The target, small ribosomal subunit protein uS3c from Euglena: MGQKVHPLGFRLGITKSHSSFWYVERRHYASFVKEDIVIRNFMNKELLETLISLIKIERIYEFSEQRNNTIVYIHVARPERVIGRDGQGLSRIRDILIDRMNYLLGKTPRIITCKVVGVTSPNLDARLLADSVRRELEKRTPFIRAMKTVMLQAMKAGAEGIKVQVSGRLNGIEIARTEWFREGRVPLHTLRADIDYFNDIAHTIYGVLGIKVWVYKV

The starting design, an 87-residue minibinder: GDEDMAEMFDEVEEIVELFMQGDEKGVDKFKEMLKKHLGEPDGPEQEFEAHILRNESIEFFPKLLKFLFKDDPEKYKKFYEKMMKDQ

Predicted complex (target, then binder):
Amino acid sequence: MGQKVHPLGFRLGITKSHSSFWYVERRHYASFVKEDIVIRNFMNKELLETLISLIKIERIYEFSEQRNNTIVYIHVARPERVIGRDGQGLSRIRDILIDRMNYLLGKTPRIITCKVVGVTSPNLDARLLADSVRRELEKRTPFIRAMKTVMLQAMKAGAEGIKVQVSGRLNGIEIARTEWFREGRVPLHTLRADIDYFNDIAHTIYGVLGIKVWVYKV
Amino acid sequence: GDEDMAEMFDEVEEIVELFMQGDEKGVDKFKEMLKKHLGEPDGPEQEFEAHILRNESIEFFPKLLKFLFKDDPEKYKKFYEKMMKDQ
């Protein structure tokens, strides 16, 4: 029996950025971890309706100012909805984030820059596809149809493969079960595979359904 | 909530200190923190916010380990594999 490896965690050392902590003293690492948790929690709650694909956080410590410069990249499908007119939406979100961070972590001089990045292929993005399944399940679409629709969209958009898994009281049936479909190649055990993964939940009148999406892109 | 976040921050400080000392108990504390504040992994009855936070936490701590152990790939691998076991 092999040990299961979380798909995103397995790939992070090979295919994702590693640069968040390059220019800081070791004594600041705990505070940066706490900051990252606050930033990610805030953005996911505040921007829930705009469908965040990914949040990247980069830090550069400016030694001359002895100050942390934090850049938050917010990857969304519709950047215009976050940025707002003349950037007013994004500026408001940044100001609220700074207030939230000062409240939870203490008032310190902070430079936080928020940048919005548009997702180039939303139908190849696991989090956005998982959200599509979630919405269909919450509208009581039969689970097979909900799953097959996003799989078609991903393959049409050029995915090499996709796997979708749902679990729980599917179609309201009392006994919980897990069902999955796969199309194309999804090499989950290959260290060098660039697999986009997301695990989401849907709230139905019969309880909570689990949703897992794996997208392989070449 | 705010009280839950404040408690988590104390645990985060302990986890980071243990990682900086190279103590594998940091991984045990990390898993305990997730179970305490975010519920069981893959549980079908979890709240939406807890589920999102769990996914974000899984992404963050491996990056920290990679940075801390950048000159010791075997230690990184050991901590990483322990961290991801049964997640």

The site centers on a helical stretch of the target, roughly R26 to L48, where hydrophobic residues such as V33, I37 and V38 sit among charged ones such as K34, D36 and R40. The binder lays its first and third helices against this surface, and helix 3 also reaches a target strand around F198 to I201.

Every structure and outcome here is computed rather than measured, so the effects on binding are predictions, however reasonable they look. Each mutant is built from and compared with the reference, meaning the best design so far.

## V12F

Binder residue V12, in helix 1, rests against the target's V33 and K34. This swap replaces it with a much larger phenylalanine.

The mutant ranks lower, and its placement on the target is too uncertain for any new contacts to be read. The ring may simply be too big for the space that valine fills.

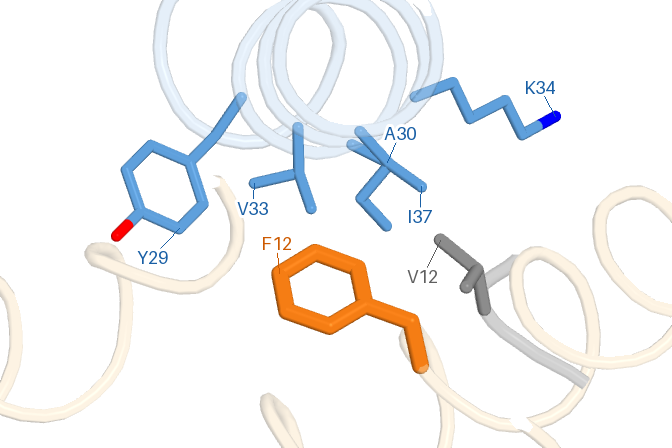
V12F beside target residues V33, K34 and I37, with the old side chain in gray, the new one in orange and the target's residues in blue. Only one of the repeated predictions is pictured each time, with dashes for its possible hydrogen bonds; only those that persist from model to model count as bonds in the text.

## M20K

Farther along helix 1, M20 lies against the target's R26 and Y29, and its backbone hydrogen-bonds to R26. Lysine is similarly long but carries a positive charge.

The swap is predicted to be harmless, though no improvement, so the reference stays. The binder repositions, and K20 hydrogen-bonds to the backbone of R26 while giving up methionine's packing. The gain and loss may roughly cancel.

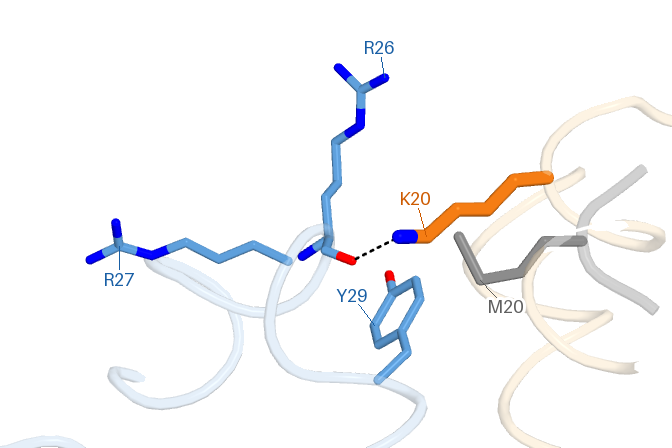
M20K with target residues R26, R27 and Y29.

## F48H

In helix 3, the binder's F48 touches the target's L48. Histidine offers a smaller ring that can form hydrogen bonds.

This mutant is predicted to bind far better and becomes the reference. H48 lies against the target's R134 and hydrogen-bonds to both R134 and D200. As the binder settles into a new position, its Q46 backbone gains a hydrogen bond to target H203, while its E49 loses a salt bridge to target K45. Histidine probably suits this spot because it can engage polar neighbors in a way phenylalanine cannot.

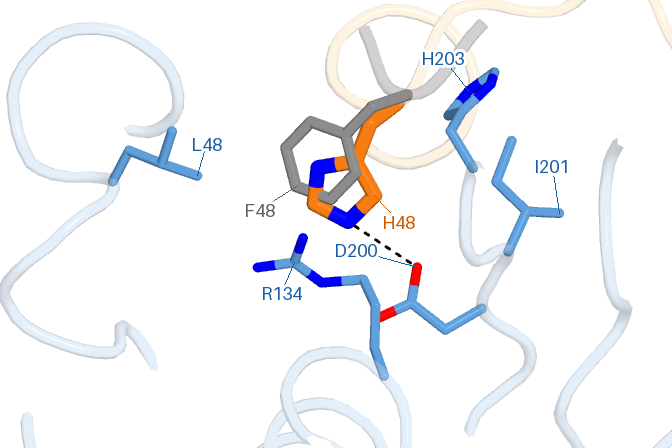
F48H with target residues L48, R134, D200 and H203.

## F9L

The binder's F9, in helix 1, contacts K34, I37, V38 and L105 on the target. Leucine keeps the position hydrophobic with less bulk.

The modelled interaction gets stronger, and F9L joins F48H in the reference. L9 keeps K34, I37 and V38 as partners and trades L105 for L104. The binder moves again, bringing its M5, V12 and V16 against target L104, I37 and V33, respectively. The smaller side chain seems to let helix 1 seat more snugly, even though M8 leaves I37 and H48 loses its hydrogen bond to R134.

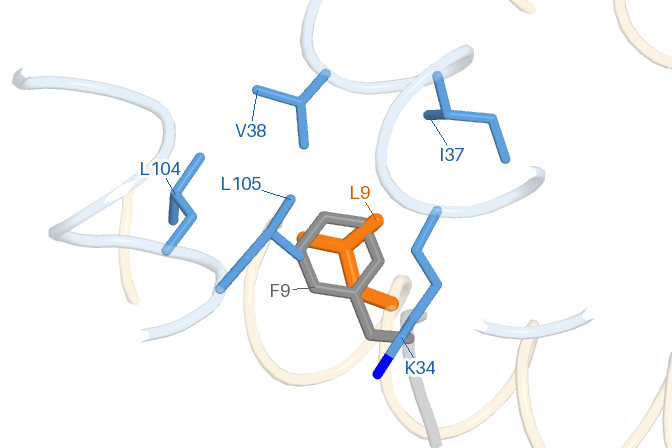
F9L among target residues K34, I37, V38, L104 and L105.

## L68I

Late in helix 3, the binder's L68 leans on target Y29. Here it becomes its isomer, isoleucine.

The ranking hardly moves, and the swap is not kept. I68 still meets Y29, suggesting that either branching pattern can supply this hydrophobic contact.

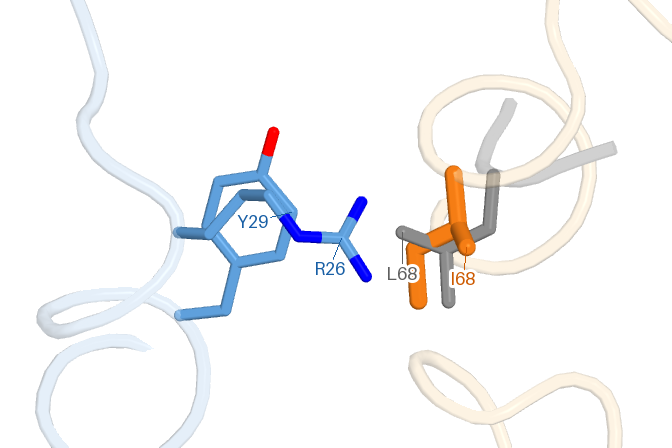
L68I near target residues R26 and Y29.

## E47T

E47 sits in the binder loop before helix 3 and only grazes the target's I201 and H203. Threonine shortens the side chain and removes its charge.

Predicted binding is about the same, leaving the reference as it is. T47 makes the same glancing contacts, so the charge probably contributes little here.

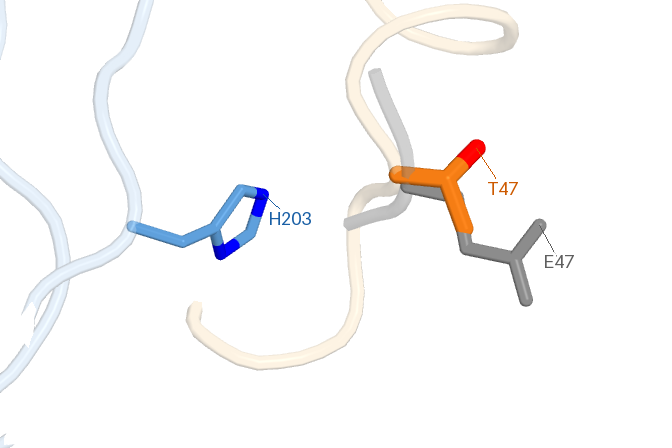
E47T beside target residue H203.

## L64R

In the current reference, L64 of helix 3 touches the target's F10. The swap puts a long, positively charged arginine in its place.

The mutant ranks far lower. R64 forms a salt bridge with target D36 and a hydrogen bond to the backbone of target I57, but it also comes close to the target's R40 and R59. The binder is displaced, and helix 1 loses contacts with R26, I37 and L104. Charge repulsion and disturbed packing likely outweigh the new polar bonds.

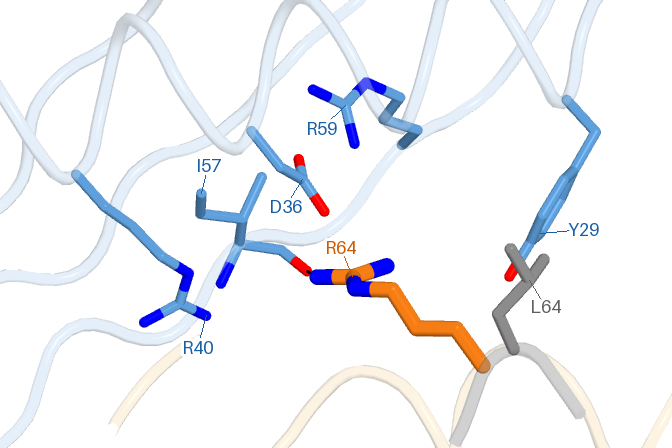
L64R, with the old binder overlaid on the new pose, near target residues D36, R40, I57 and R59.

## F60L

The ring of F60, in binder helix 3, reaches the target's L12, H18, W22 and V33. Leucine is a smaller hydrophobic substitute.

The modelled interaction holds steady, and the reference keeps F60. L60 only brushes V33, D36 and I37 on the target. The contacts do not explain why losing so much packing costs so little.

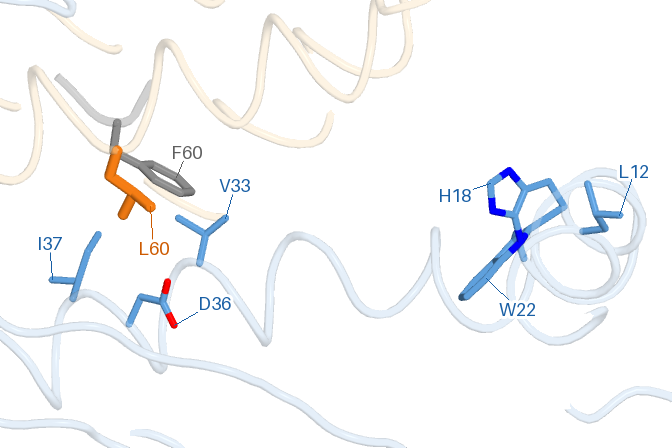
F60L with target residues L12, H18, W22, V33, D36 and I37.

## S57V

S57, also in helix 3, has no consistent partner on the target. This swap exchanges its small polar side chain for a nonpolar valine.

The mutant ranks level with the reference and is set aside. V57 finds no lasting contact either, which may be why little changes. A salt bridge appears between binder E56 and target R40, with no evident benefit.

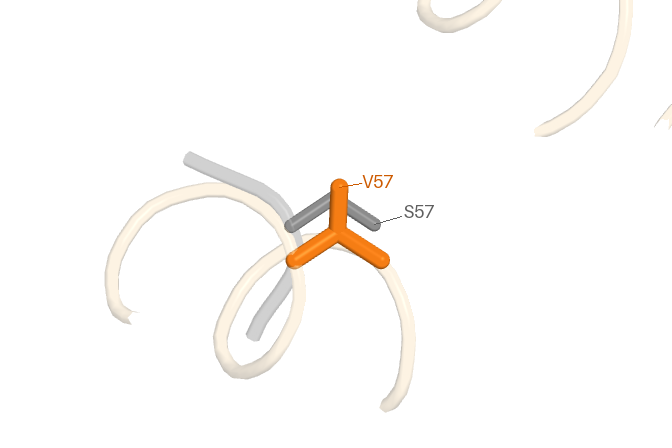
S57V, with no target residue near enough to be drawn.

## D42N

From a binder loop, D42 skims the target's N199, I201, V208 and G210. Asparagine preserves its shape and drops the charge.

The swap is predicted to be neutral and is not carried forward. N42 skims the same residues, probably too lightly for charge to matter.

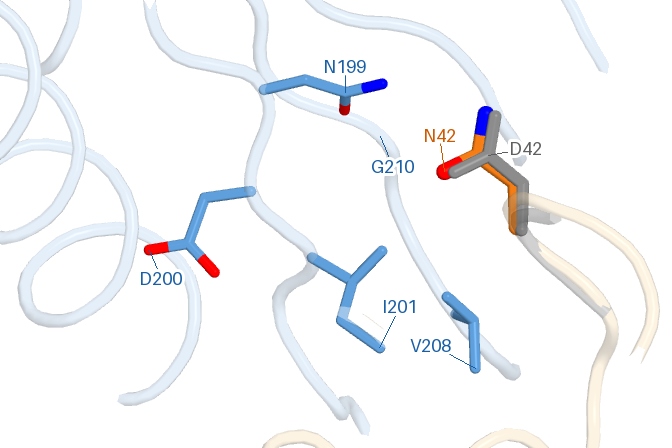
D42N near target residues N199, I201, V208 and G210.

## E47T, S57V and F60L

This mutant combines three earlier swaps. In the reference, E47 grazes target I201 and H203, S57 has no regular partner, and F60 contacts target L12, H18, W22 and V33.

Together they are predicted to be helpful, and all three enter the reference. T47 and L60 make only faint contacts, as they do singly, but V57 now rests on the target's I37. The salt bridge from E56 to target R40 also appears, as it does with S57V alone.

One possibility is that removing the bulky ring at 60 lets V57 reach the target. No single swap can take the credit, since each is neutral by itself.

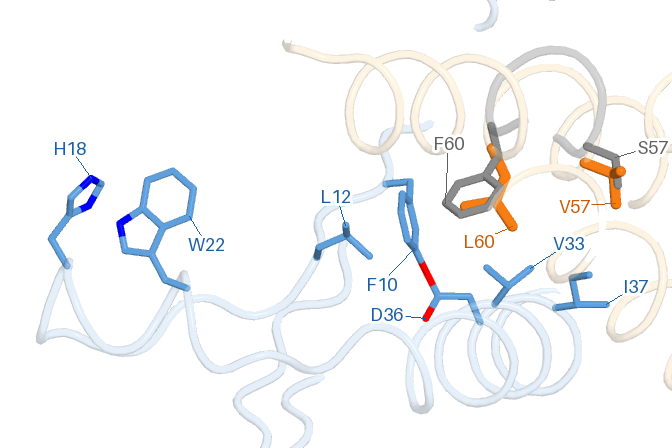
F60L and S57V with target residues including W22, V33, D36 and I37.

## F67I

The binder's F67, in helix 3, sits against the target's aromatic F21 and Y29. Isoleucine removes the ring but stays hydrophobic.

Predicted binding is essentially unchanged, so F67 stays. I67 keeps Y29 and loses F21, while binder L64 picks up a contact with Y29 that may compensate.

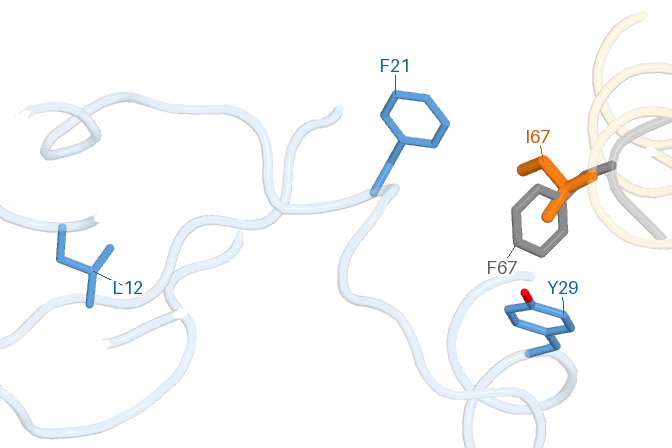
F67I with target residues L12, F21 and Y29.

## N55Y

N55, in helix 3, hydrogen-bonds to the backbone of the target's N199. Tyrosine brings a large aromatic ring to this position.

The mutant ranks about the same and does not replace the reference. Y55 gives up the hydrogen bond and lies against target F198. Elsewhere, binder D42 gains a hydrogen bond to N199, and E56 a salt bridge to target R127. It looks like an even trade.

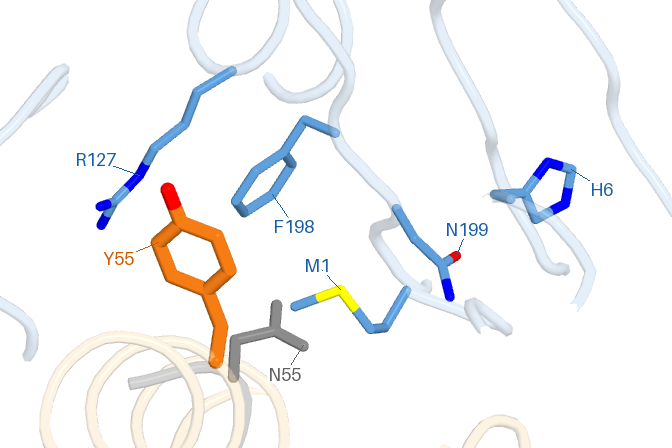
N55Y near target residues R127, F198 and N199.

## K63I

K63 of helix 3 touches F10 in a target loop. Isoleucine makes it shorter, branched and uncharged.

The modelled interaction is neither clearly stronger nor weaker, and K63 is retained. I63 contacts target H18 instead. Nearby, target Y29 gains binder L64 as a partner and loses M20, so the contacts seem to be redistributed without net gain.

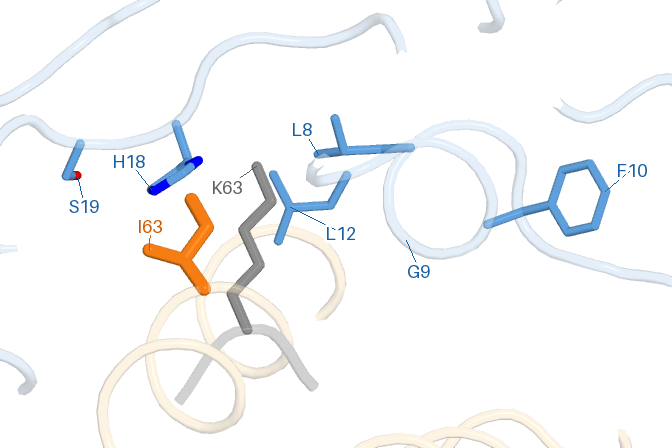
K63I with target residues including F10, L12 and H18.

## E56R

E56, in helix 3, lies along the target's R40, forms a salt bridge with it and hydrogen-bonds to target N44. Arginine reverses the charge.

This mutant is predicted to bind worse. R56 finds a salt bridge with target D36, but it remains beside the positive R40 and loses the bond to N44. As with L64R, reaching D36 apparently does not make up for placing an arginine next to R40.

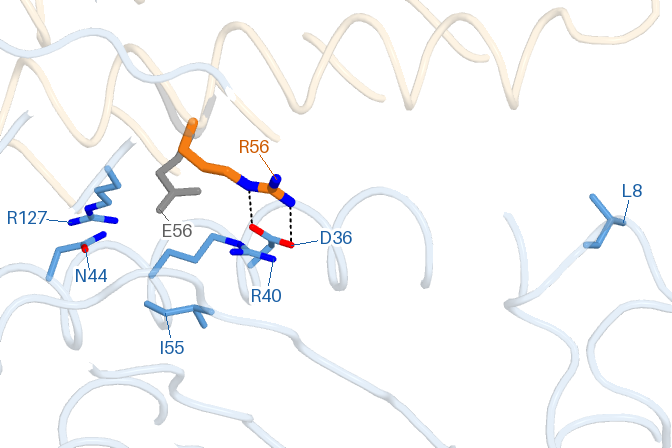
E56R among target residues D36, R40, N44 and R127.

## T47S

The reference now has T47 in the loop before helix 3, in faint contact with target I201 and H203. Serine trims away a methyl group.

The swap is predicted to be harmless but brings no gain, so T47 remains. S47 touches the same residues just as lightly, which fits a position with little direct role at the interface.

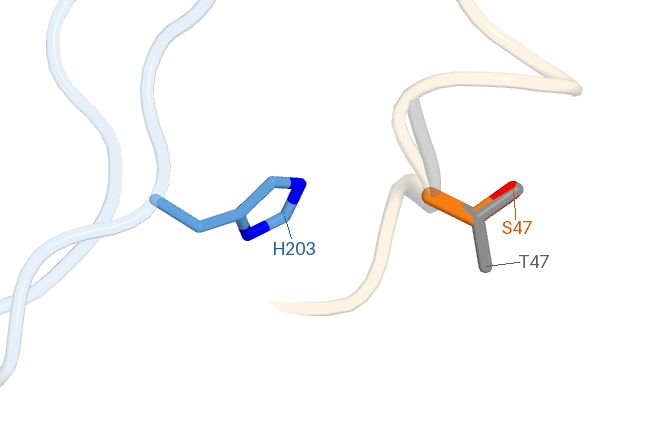
T47S beside target residue H203.

## D42Q

In the current reference, loop residue D42 has no persistent contact with the target. Glutamine is uncharged and reaches a little farther.

The ranking stays about where it is, and the swap is left out. Q42 hydrogen-bonds to the target's S167 and contacts V208 and G210. It is unclear why these additions bring no benefit, though holding a flexible side chain in place may carry an offsetting cost.

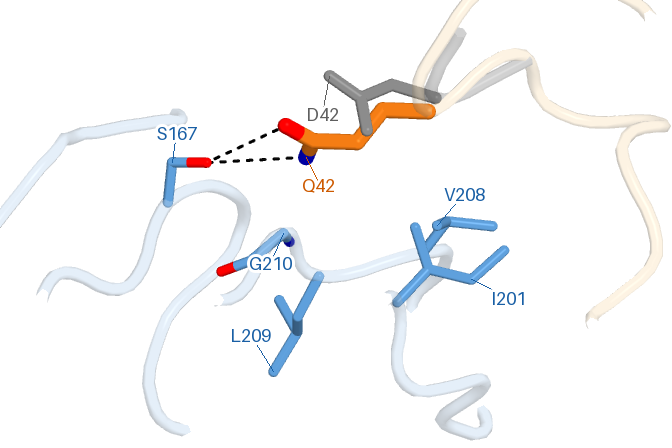
D42Q with target residues S167, V208 and G210.

## The best design

The top-ranked design carries F9L, E47T, F48H, S57V and F60L. It ranks far higher than the starting design, and its interface is predicted with confidence.

Its sequence: GDEDMAEMLDEVEEIVELFMQGDEKGVDKFKEMLKKHLGEPDGPEQTHEAHILRNEVIELFPKLLKFLFKDDPEKYKKFYEKMMKDQ

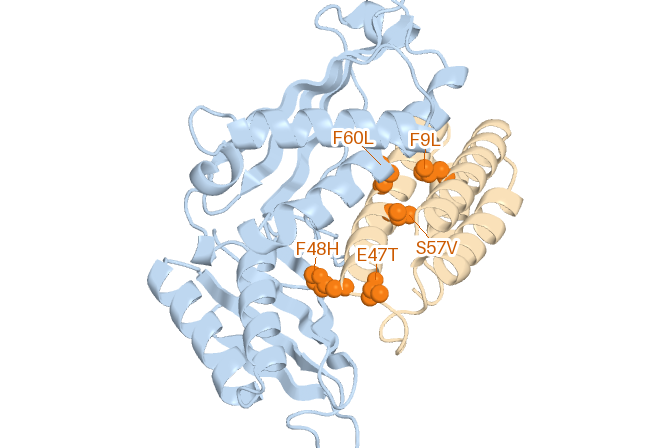
The whole final complex, with the target in pale blue, the binder in pale orange and the side chains that differ from the start as orange spheres.

## What this target wants from a binder

Along binder helix 1, the predictions favor compact hydrophobic side chains. L9, V12 and V16 cover the target from Y29 to V38, and phenylalanine ranks below the smaller residue at both 9 and 12. Binder D2 and E13 add salt bridges to target R100 and K34, though no swap tests them.

Toward the target's strand, the predictions favor hydrogen bonding. Histidine at binder position 48, paired with target D200, gives the largest gain of any single swap, and H51 and N55 bond to the backbone of target N199. At position 56, glutamate facing the target's R40 and N44 is preferred over arginine.

Farther along helix 3, the best model uses hydrophobic residues at 57, 61, 64, 67 and 68 to cover the target's I37, V33, Y29 and F21. V57 and the smaller L60 are favored in combination with T47, so swaps that are neutral alone can be worth trying together. Positions 20, 42, 47, 55, 63, 67 and 68 tolerate the single swaps tried.

The predictions argue against a bulky ring at 12 and against arginine at 56 or, above all, 64. Both arginines reach the target's D36, but both also end up beside its R40.